# Nanobody design against an OmpA family membrane protein

The target is an OmpA family membrane protein from Desulfuromonas soudanensis.

Target sequence: MVEGHTDSVGPAAFNLQLSLIRAEKVRRTLIERYGVSAERVEARGFGESLPQADNSTPEGRQKNRRVLVRLLR

Starting nanobody, numbered sequentially along the chain: QVQLVESGGGLVQAGGSLRLSCAVSGRTFNIVEMGWFRQAPGKEREFVATIYVVDGFTLYADSVKGRFTISRDTAKNMVFLQMNSLKIEDTALYYCAVDKLRARGGELVLTEGDYWGQGTQVTVSS

The predicted pose of the binder on its target:
């Protein structure tokens, strides 16, 4: 699973779209550069809906702008 | 580990053009996106433009659309920012940045803002 996330700046609909774009670029990198099978990796965007840090600070916003990839050994 | 060296900044008249360059070296295998940010005195660093390594897709801040163009030389690991129709409000320190996939506890993570150059100054005069 590849999960895209944003901070809370800007329209929520745009942030949802941006999060999916970034997640898809990571998915393609995994397939093309890391040799992951396409059917084993899915990309999803969550926009700003799942913050990990305080959106009121620049540091928190930076931490929220992230893409997560779960790897199993 | 990755090193970033910006160049091409300077003093330019409003309406003029500059081209910024960034040389990227070191471990570049896991870079997902390359881009430019800028910071004016007393302000937060702001996004300018990014380009994705896998397919060359580009994104721009609204304030620079139509005036700035990001590009890269894939063979040389260089990224460029062509800045046209410069305005006084474009005055800032411009940073090259890359985002890399990194391992963390059995996961890969892509975060923004972990790898920056020292910046190159752009000053636009009236």
């Amino acid at each position: 699973m590849v999960e895209g996330h944003t901070d809370s700046v800007g329209p929520a609909a745009f942030n949802l779209q941006l999060s999916l774009i970034r997640a898809e670029k990571v998915r393609r990198t995994l397939i093309e550069r890391y040799g992951v099978s396409a059917e084993r990796v899915e990309a999803r965007g969550f926009g700003e809906s799942l913050p990990q840090a305080d959106n009121s600070t620049p540091e928190g916003r930076q931490k929220n702008r992230r893409v997560l990839v779960r790897l199993l050994r | 580990q990755v090193q970033l060296v910006e160049s091409g900044g300077g003093l330019v008249q409003a309406g003029g053009s500059l081209r910024l360059s960034c040389a990227v070296s070191g471990r570049t295998f896991n870079i997902v996106e390359m881009g430019w940010f800028r910071q004016a005195p007393g302000k937060e660093r702001e996004f300018v433009a990014t380009i994705y390594v896998v397919d060359g897709f580009t994104l721009y801040a609204d304030s620079v659309k139509g005036r700035f163009t990001i590009s890269r030389d894939t063979a040389k690991n260089m990224v460029f920012l062509q800045m046209n129709s410069l305005k006084i409000e474009d005055t800032a320190l411009y940073y090259c940045a890359v985002d890399k996939l990194r391992a963390r506890g059995g996961e890969l993570v892509l975060t923004e803002g972990d790898y920056w150059g020292q910046g190159t100054q752009v000053t636009v005069s009236s």

All structures and outcomes here are computed predictions, and none comes from an assay.

## Y52F/F57S/L110H

In the binder's CDR2, Tyr52 rests against target Lys25, and Phe57 against target Ile21 and Lys25. In CDR3, Leu110 touches target Val26 and pairs its backbone with target Val67.

The candidate ranks worse than the starting design, which remains the incumbent. Phe52 spreads onto target Ile21 and Arg22, Ser57 hydrogen-bonds to target Lys25, and His110 keeps the backbone pairing but trades target Val26 for Arg22. Two hydrophobic side chains have become polar, which may outweigh the added contacts.

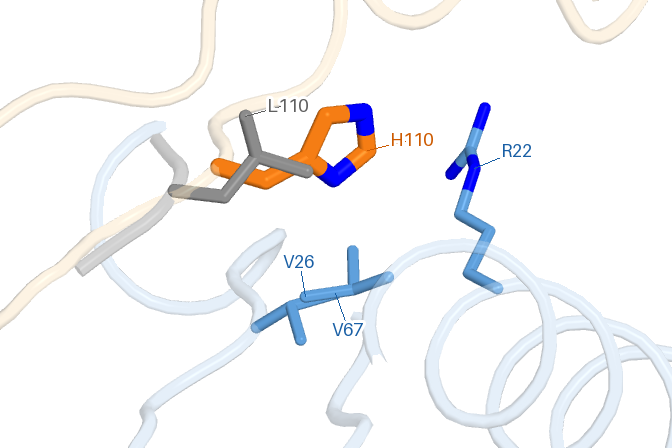
L110H near target Arg22, Val26 and Val67, with the old side chain gray, the new one orange and target residues blue. These views use one predicted model apiece and draw its polar contacts as dashes; some don't hold up in repeat predictions, and the text doesn't count them.

## Y52W/G106L/T111D

Binder Tyr52 lies on target Lys25. In CDR3, Gly106 has no consistent contact, and Thr111 only grazes target Arg65 and Arg66.

Computed binding falls sharply, and no reliable pose emerges. Tryptophan may be too bulky here, or the loop may need the flexibility of glycine.

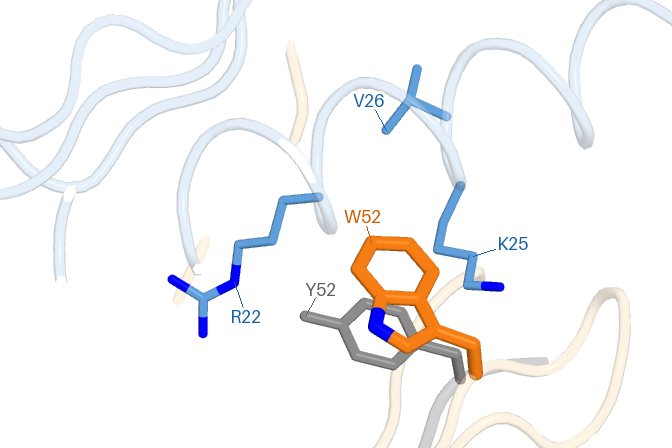
Y52W beside target Arg22, Lys25 and Val26.

## D55Q/L101I/G106V

The binder's CDR2 Asp55 forms salt bridges with target Lys25 and Arg28. CDR3 Leu101 contacts target Val26 and Tyr34, while Gly106 has no regular partner.

These replacements are predicted to be very damaging, and the binder cannot be placed with confidence. Glutamine removes a charge that suits two basic neighbours, though either CDR3 replacement could also be responsible.

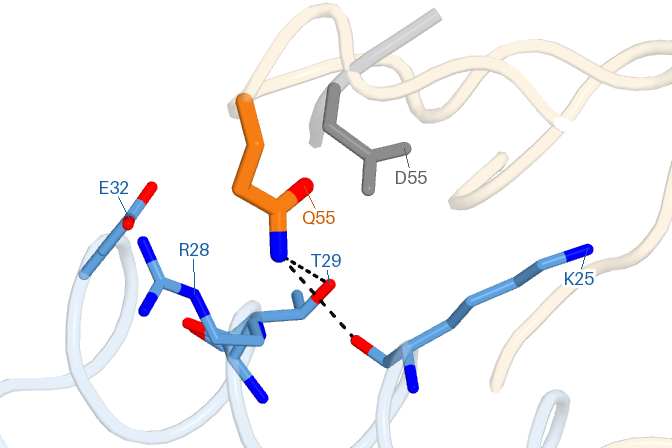
D55Q with target Lys25, Arg28, Thr29 and Glu32.

## V54E/E107L

Binder Val54, in CDR2, sits against target Lys25 and Arg28. Glu107, in CDR3, brushes target Val69 and Arg70.

The pair is expected to hurt, and its pose is uncertain. An acid near lysine and arginine looks attractive, but their long aliphatic stems also offer a surface that may suit valine better.

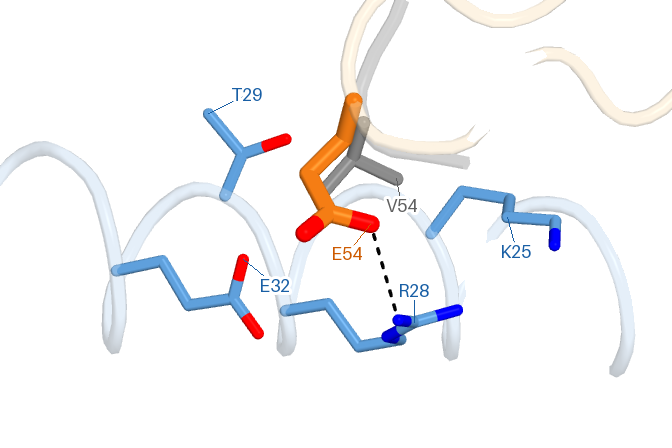
V54E with target Lys25, Arg28, Thr29 and Glu32.

## T28S/D55T/D99E

Binder Thr28, in CDR1, hardly reaches target Arg33. Asp55 pairs with target Lys25 and Arg28, and CDR3 Asp99 with target Arg22.

The result is a large predicted loss, with no dependable pose. Glu99 retains its charge but Thr55 does not, again casting suspicion on the loss of the CDR2 salt bridges.

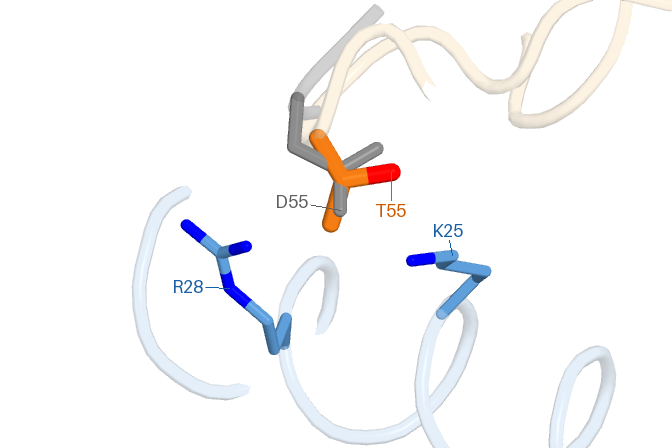
D55T laid onto the earlier design's pose, with target Lys25 and Arg28.

## R104Q/E107Y/L110T

In the binder's CDR3, Arg104 makes no lasting contact, Glu107 skims target Val69 and Arg70, and Leu110 lies against target Val26 and Val67.

Computed binding goes down. Gln104 remains unengaged, while Tyr107 settles on target Val69 and hydrogen-bonds to target Arg70. Thr110 keeps the backbone bond but misses target Val26, and binder Glu33 and Asp99 lose their salt bridges to target Arg22, although binder Glu112 gains one. A short, polar residue may fill position 110 poorly.

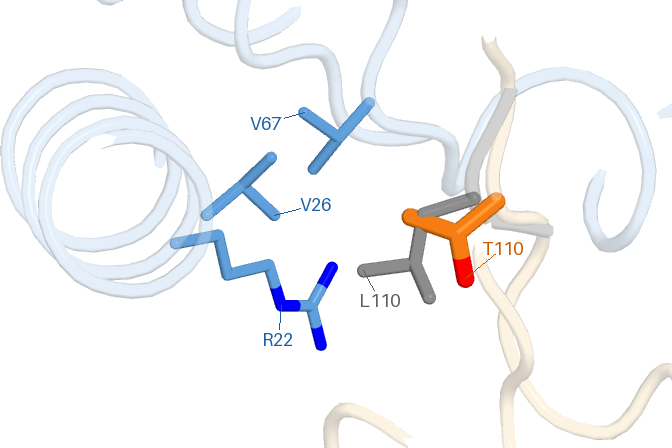
L110T near target Arg22, Val26 and Val67.

## F57L/V109E/G113L

Binder Phe57 covers target Ile21 and Lys25. In CDR3, Val109 meets target Leu68, and Gly113 has marginal contact with target Gln62.

This candidate ranks far worse and yields no trustworthy pose. Plausible causes include losing the aromatic ring, placing a charge against leucine and crowding the space around a glycine.

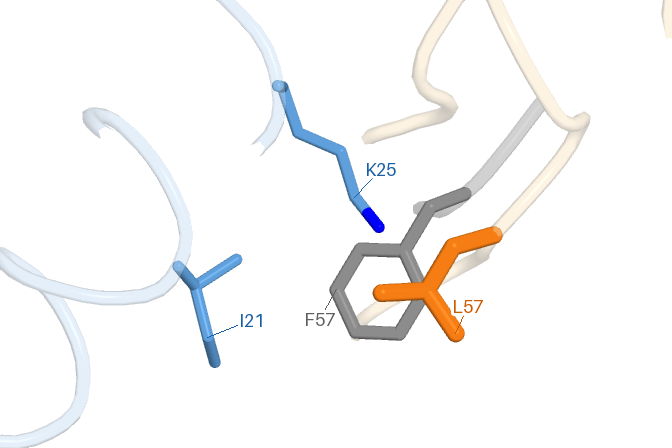
F57L beside target Ile21 and Lys25.

## D55N/G106R

Binder Asp55 bridges to target Lys25 and Arg28, whereas Gly106 holds no stable contact.

The combination is expected to hurt badly, and the pose is unresolved. Asparagine has nearly the shape of aspartate, so charge may be what matters. However, every replacement of Gly106 has also accompanied a large predicted loss, and the two explanations cannot be separated.

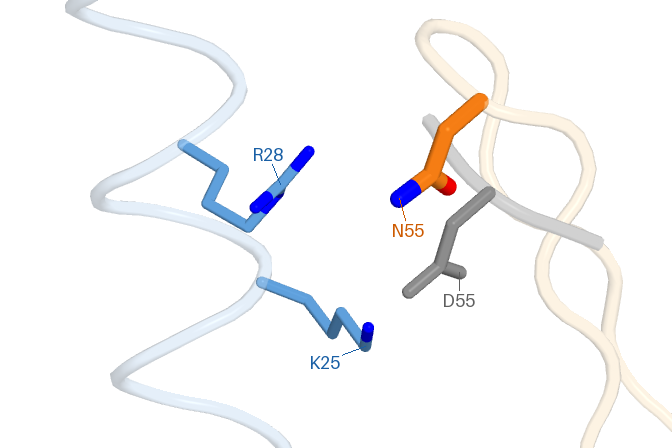
D55N beside target Lys25 and Arg28.

## E107D/L108M/E112Q

In the binder's CDR3, Glu107 lightly touches target Val69 and Arg70, and Leu108 meets target Val69 through both side chain and backbone. Glu112 forms a salt bridge with target Arg65 and a backbone hydrogen bond with target Gln62.

The set is predicted to be advantageous and becomes the incumbent. Asp107 sits more closely on target Val69 and Arg70, and Met108 extends to target Tyr34 and Leu71. Gln112 exchanges the salt bridge for hydrogen bonds to target Arg65, including one between backbones. Together they probably seat CDR3 better along the target's strand.

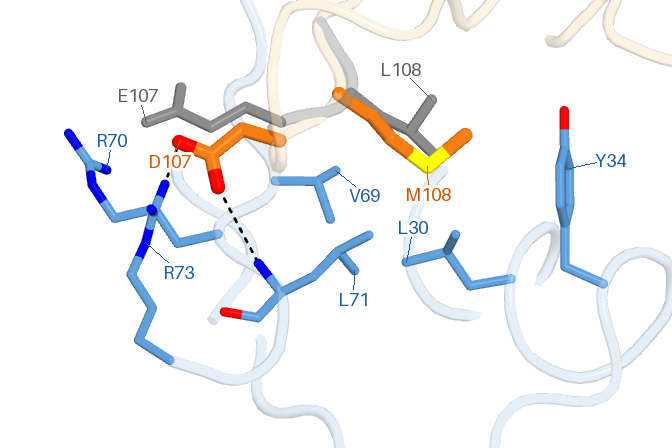
L108M and E107D with target Leu30, Tyr34, Val69, Arg70, Leu71 and Arg73.

## V54T/L110G/Q112H

In the new incumbent, binder Val54 touches target Arg28, Leu110 pairs with target Val67, and Gln112 hydrogen-bonds to target Gln62 and Arg65.

A steep predicted loss follows, without a credible pose. Glycine removes the hydrophobic side chain at 110 and may loosen the backbone pairing, although the other replacements could contribute.

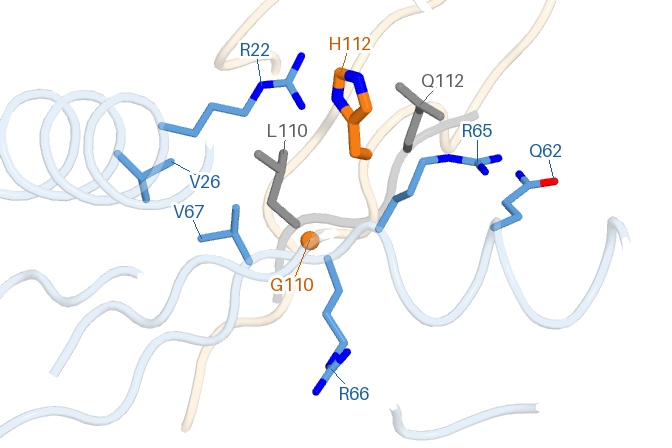
Q112H and L110G with target Arg22, Val26, Gln62, Arg65, Arg66 and Val67.

## F57T/L101V/M108I

Binder Phe57 lies over target Ile21 and Lys25. Leu101 contacts target Val26, Leu30 and Tyr34, and Met108 reaches target Tyr34, Val69 and Leu71.

Computed binding drops greatly, leaving the placement uncertain. All three new side chains branch at the beta carbon and reach less far, so they may leave hydrophobic surface uncovered.

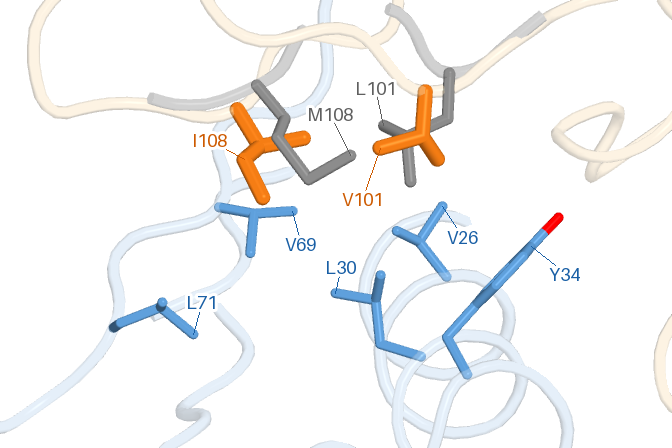
M108I and L101V with target Val26, Leu30, Tyr34, Val69 and Leu71.

## V109W/L110I

Binder Val109 rests on target Leu68, and neighbouring Leu110 on target Val67.

The candidate ranks worse. Trp109 scarcely touches the target despite its size. Ile110 preserves the contacts with target Val67, but binder Leu101 loses target Val26 and binder Asp107 loses target Val69. Hydrophobicity alone seems insufficient when the shape changes.

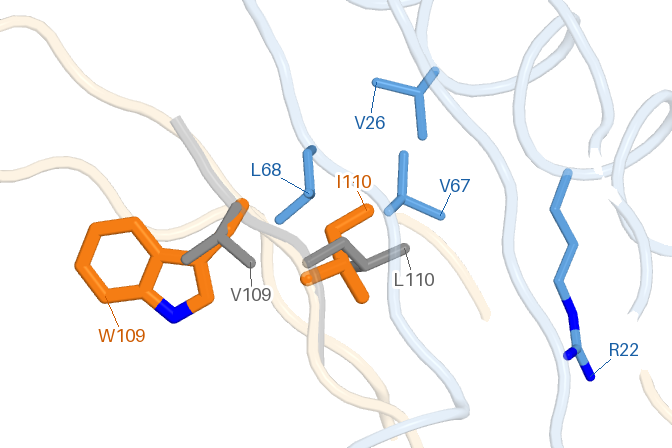
L110I and V109W with target Arg22, Val26, Val67 and Leu68.

## N30L/Y52F/T111Y

The binder's CDR1 Asn30 just brushes target Tyr34. Tyr52 contacts target Lys25, and Thr111 grazes target Gln62 and Arg65.

This is a predicted gain, and the candidate takes over as incumbent. Leu30 lies against target Tyr34 and hydrogen-bonds to it through the backbone, Phe52 stays on target Lys25, and Tyr111 rests on target Lys63 and Arg66. Binder Val32 also gains target Val26, while a few contacts disappear, including the salt bridge from binder Asp99 to target Arg22. Turning two glancing contacts into substantial ones is a likely explanation, though no single replacement is isolated.

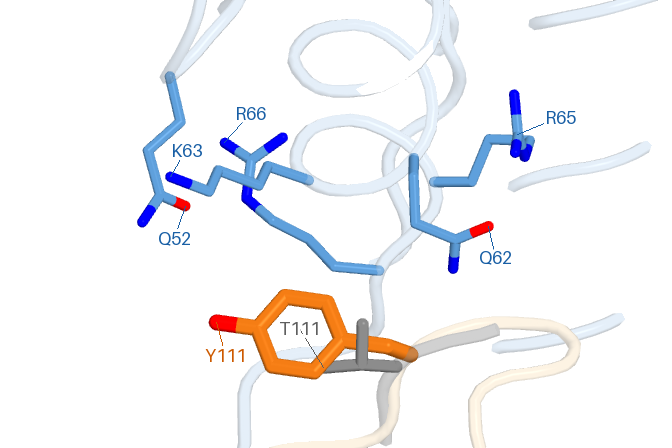
T111Y with target Gln52, Gln62, Lys63, Arg65 and Arg66.

## I31T/L110M

Binder Ile31, in CDR1, makes only faint contact with target Thr29. Leu110 meets target Val67 through side chain and backbone.

The pair is expected to help and is carried forward. Thr31 remains peripheral, while Met110 keeps target Val67 and also reaches target Val26. A flexible, unbranched side chain may span the gap between the target's helix and strand especially well, although Thr31 could share the credit.

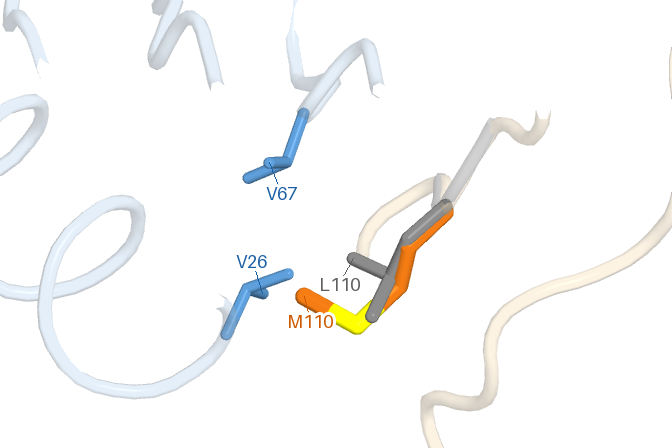
L110M with target Val26 and Val67.

## L30N/M108L/M110L

These replacements restore three starting residues. In the incumbent, binder Leu30 engages target Tyr34, Met108 touches target Val69 and Leu71, and Met110 touches target Val26 and Val67.

Computed binding declines. Asn30 has little contact with target Tyr34, Leu108 loses target Leu71, and Leu110 loses target Val26. Both backbone bonds to the strand survive, suggesting that side-chain coverage makes the difference.

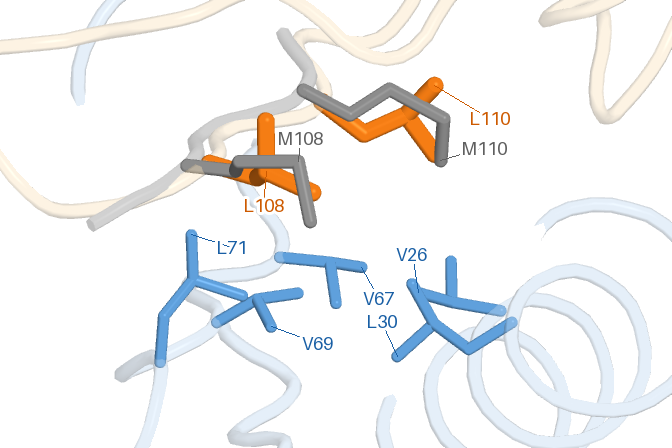
M108L and M110L with target Val26, Leu30, Val67, Val69 and Leu71.

## L30I/V53P/L101I

Binder Leu30 contacts and hydrogen-bonds to target Tyr34. CDR2 Val53 barely reaches target Arg33, and Leu101 sits on target Val26 and Leu30.

The candidate is predicted to be highly damaging. Ile30 touches target Arg33 and Tyr34 but lacks the hydrogen bond, Pro53 has no steady partner, and Ile101 loses target Val26. Every beta-branched replacement at 101 has accompanied a large predicted loss, suggesting poor fit, though proline may also distort CDR2.

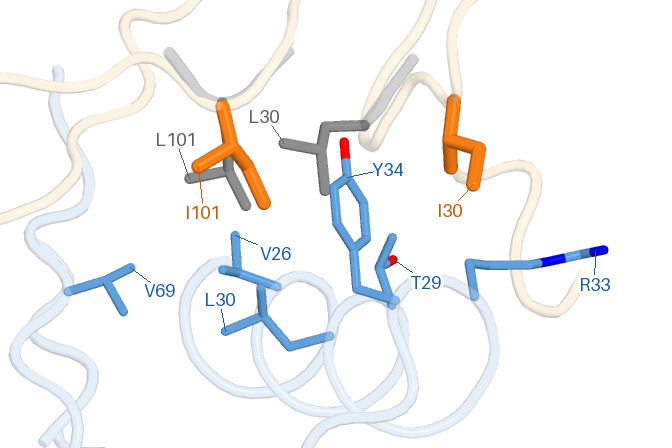
L101I and L30I with target Val26, Thr29, Leu30, Arg33, Tyr34 and Val69.

## The best design

The best design carries N30L/I31T/Y52F/E107D/L108M/L110M/T111Y/E112Q. It ranks far better than the start in predicted binding, and its modelled interface is moderately confident.

Final sequence: QVQLVESGGGLVQAGGSLRLSCAVSGRTFLTVEMGWFRQAPGKEREFVATIFVVDGFTLYADSVKGRFTISRDTAKNMVFLQMNSLKIEDTALYYCAVDKLRARGGDMVMYQGDYWGQGTQVTVSS

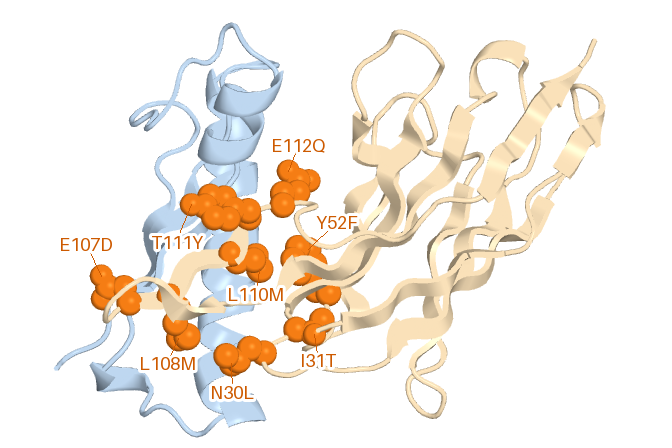
The whole final complex, with the target pale blue, the binder pale orange and side chains that differ from the start as orange spheres.

## What this target wants from a binder

The predictions favor a CDR3 that runs along the target's strand, with binder positions 108, 110 and 112 pairing backbones with target Val69, Val67 and Arg65. They favor long, flexible methionines at 108 and 110, a compact valine at 109, and leucine at 101 against target Val26 and Leu30. Asp107, Tyr111 and Gln112 suit the basic residues bordering this surface.

On the target's helix, the favored binder has leucine at 30 and phenylalanine at 29 against target Tyr34, aromatic rings at 52 and 57 on target Lys25, and valine at 54. Its acids complement the target's positive charges: Asp55 meets target Lys25 and Arg28, Glu33 meets target Arg22, and framework Glu44 meets target Arg61.

The predictions disfavor neutralizing binder Asp55, enlarging Gly106, removing the ring at 57, placing tryptophan at 52 or 109, beta-branching at 101, and short or polar residues at 110. Because every candidate combines replacements, these preferences are inferences from groups of changes.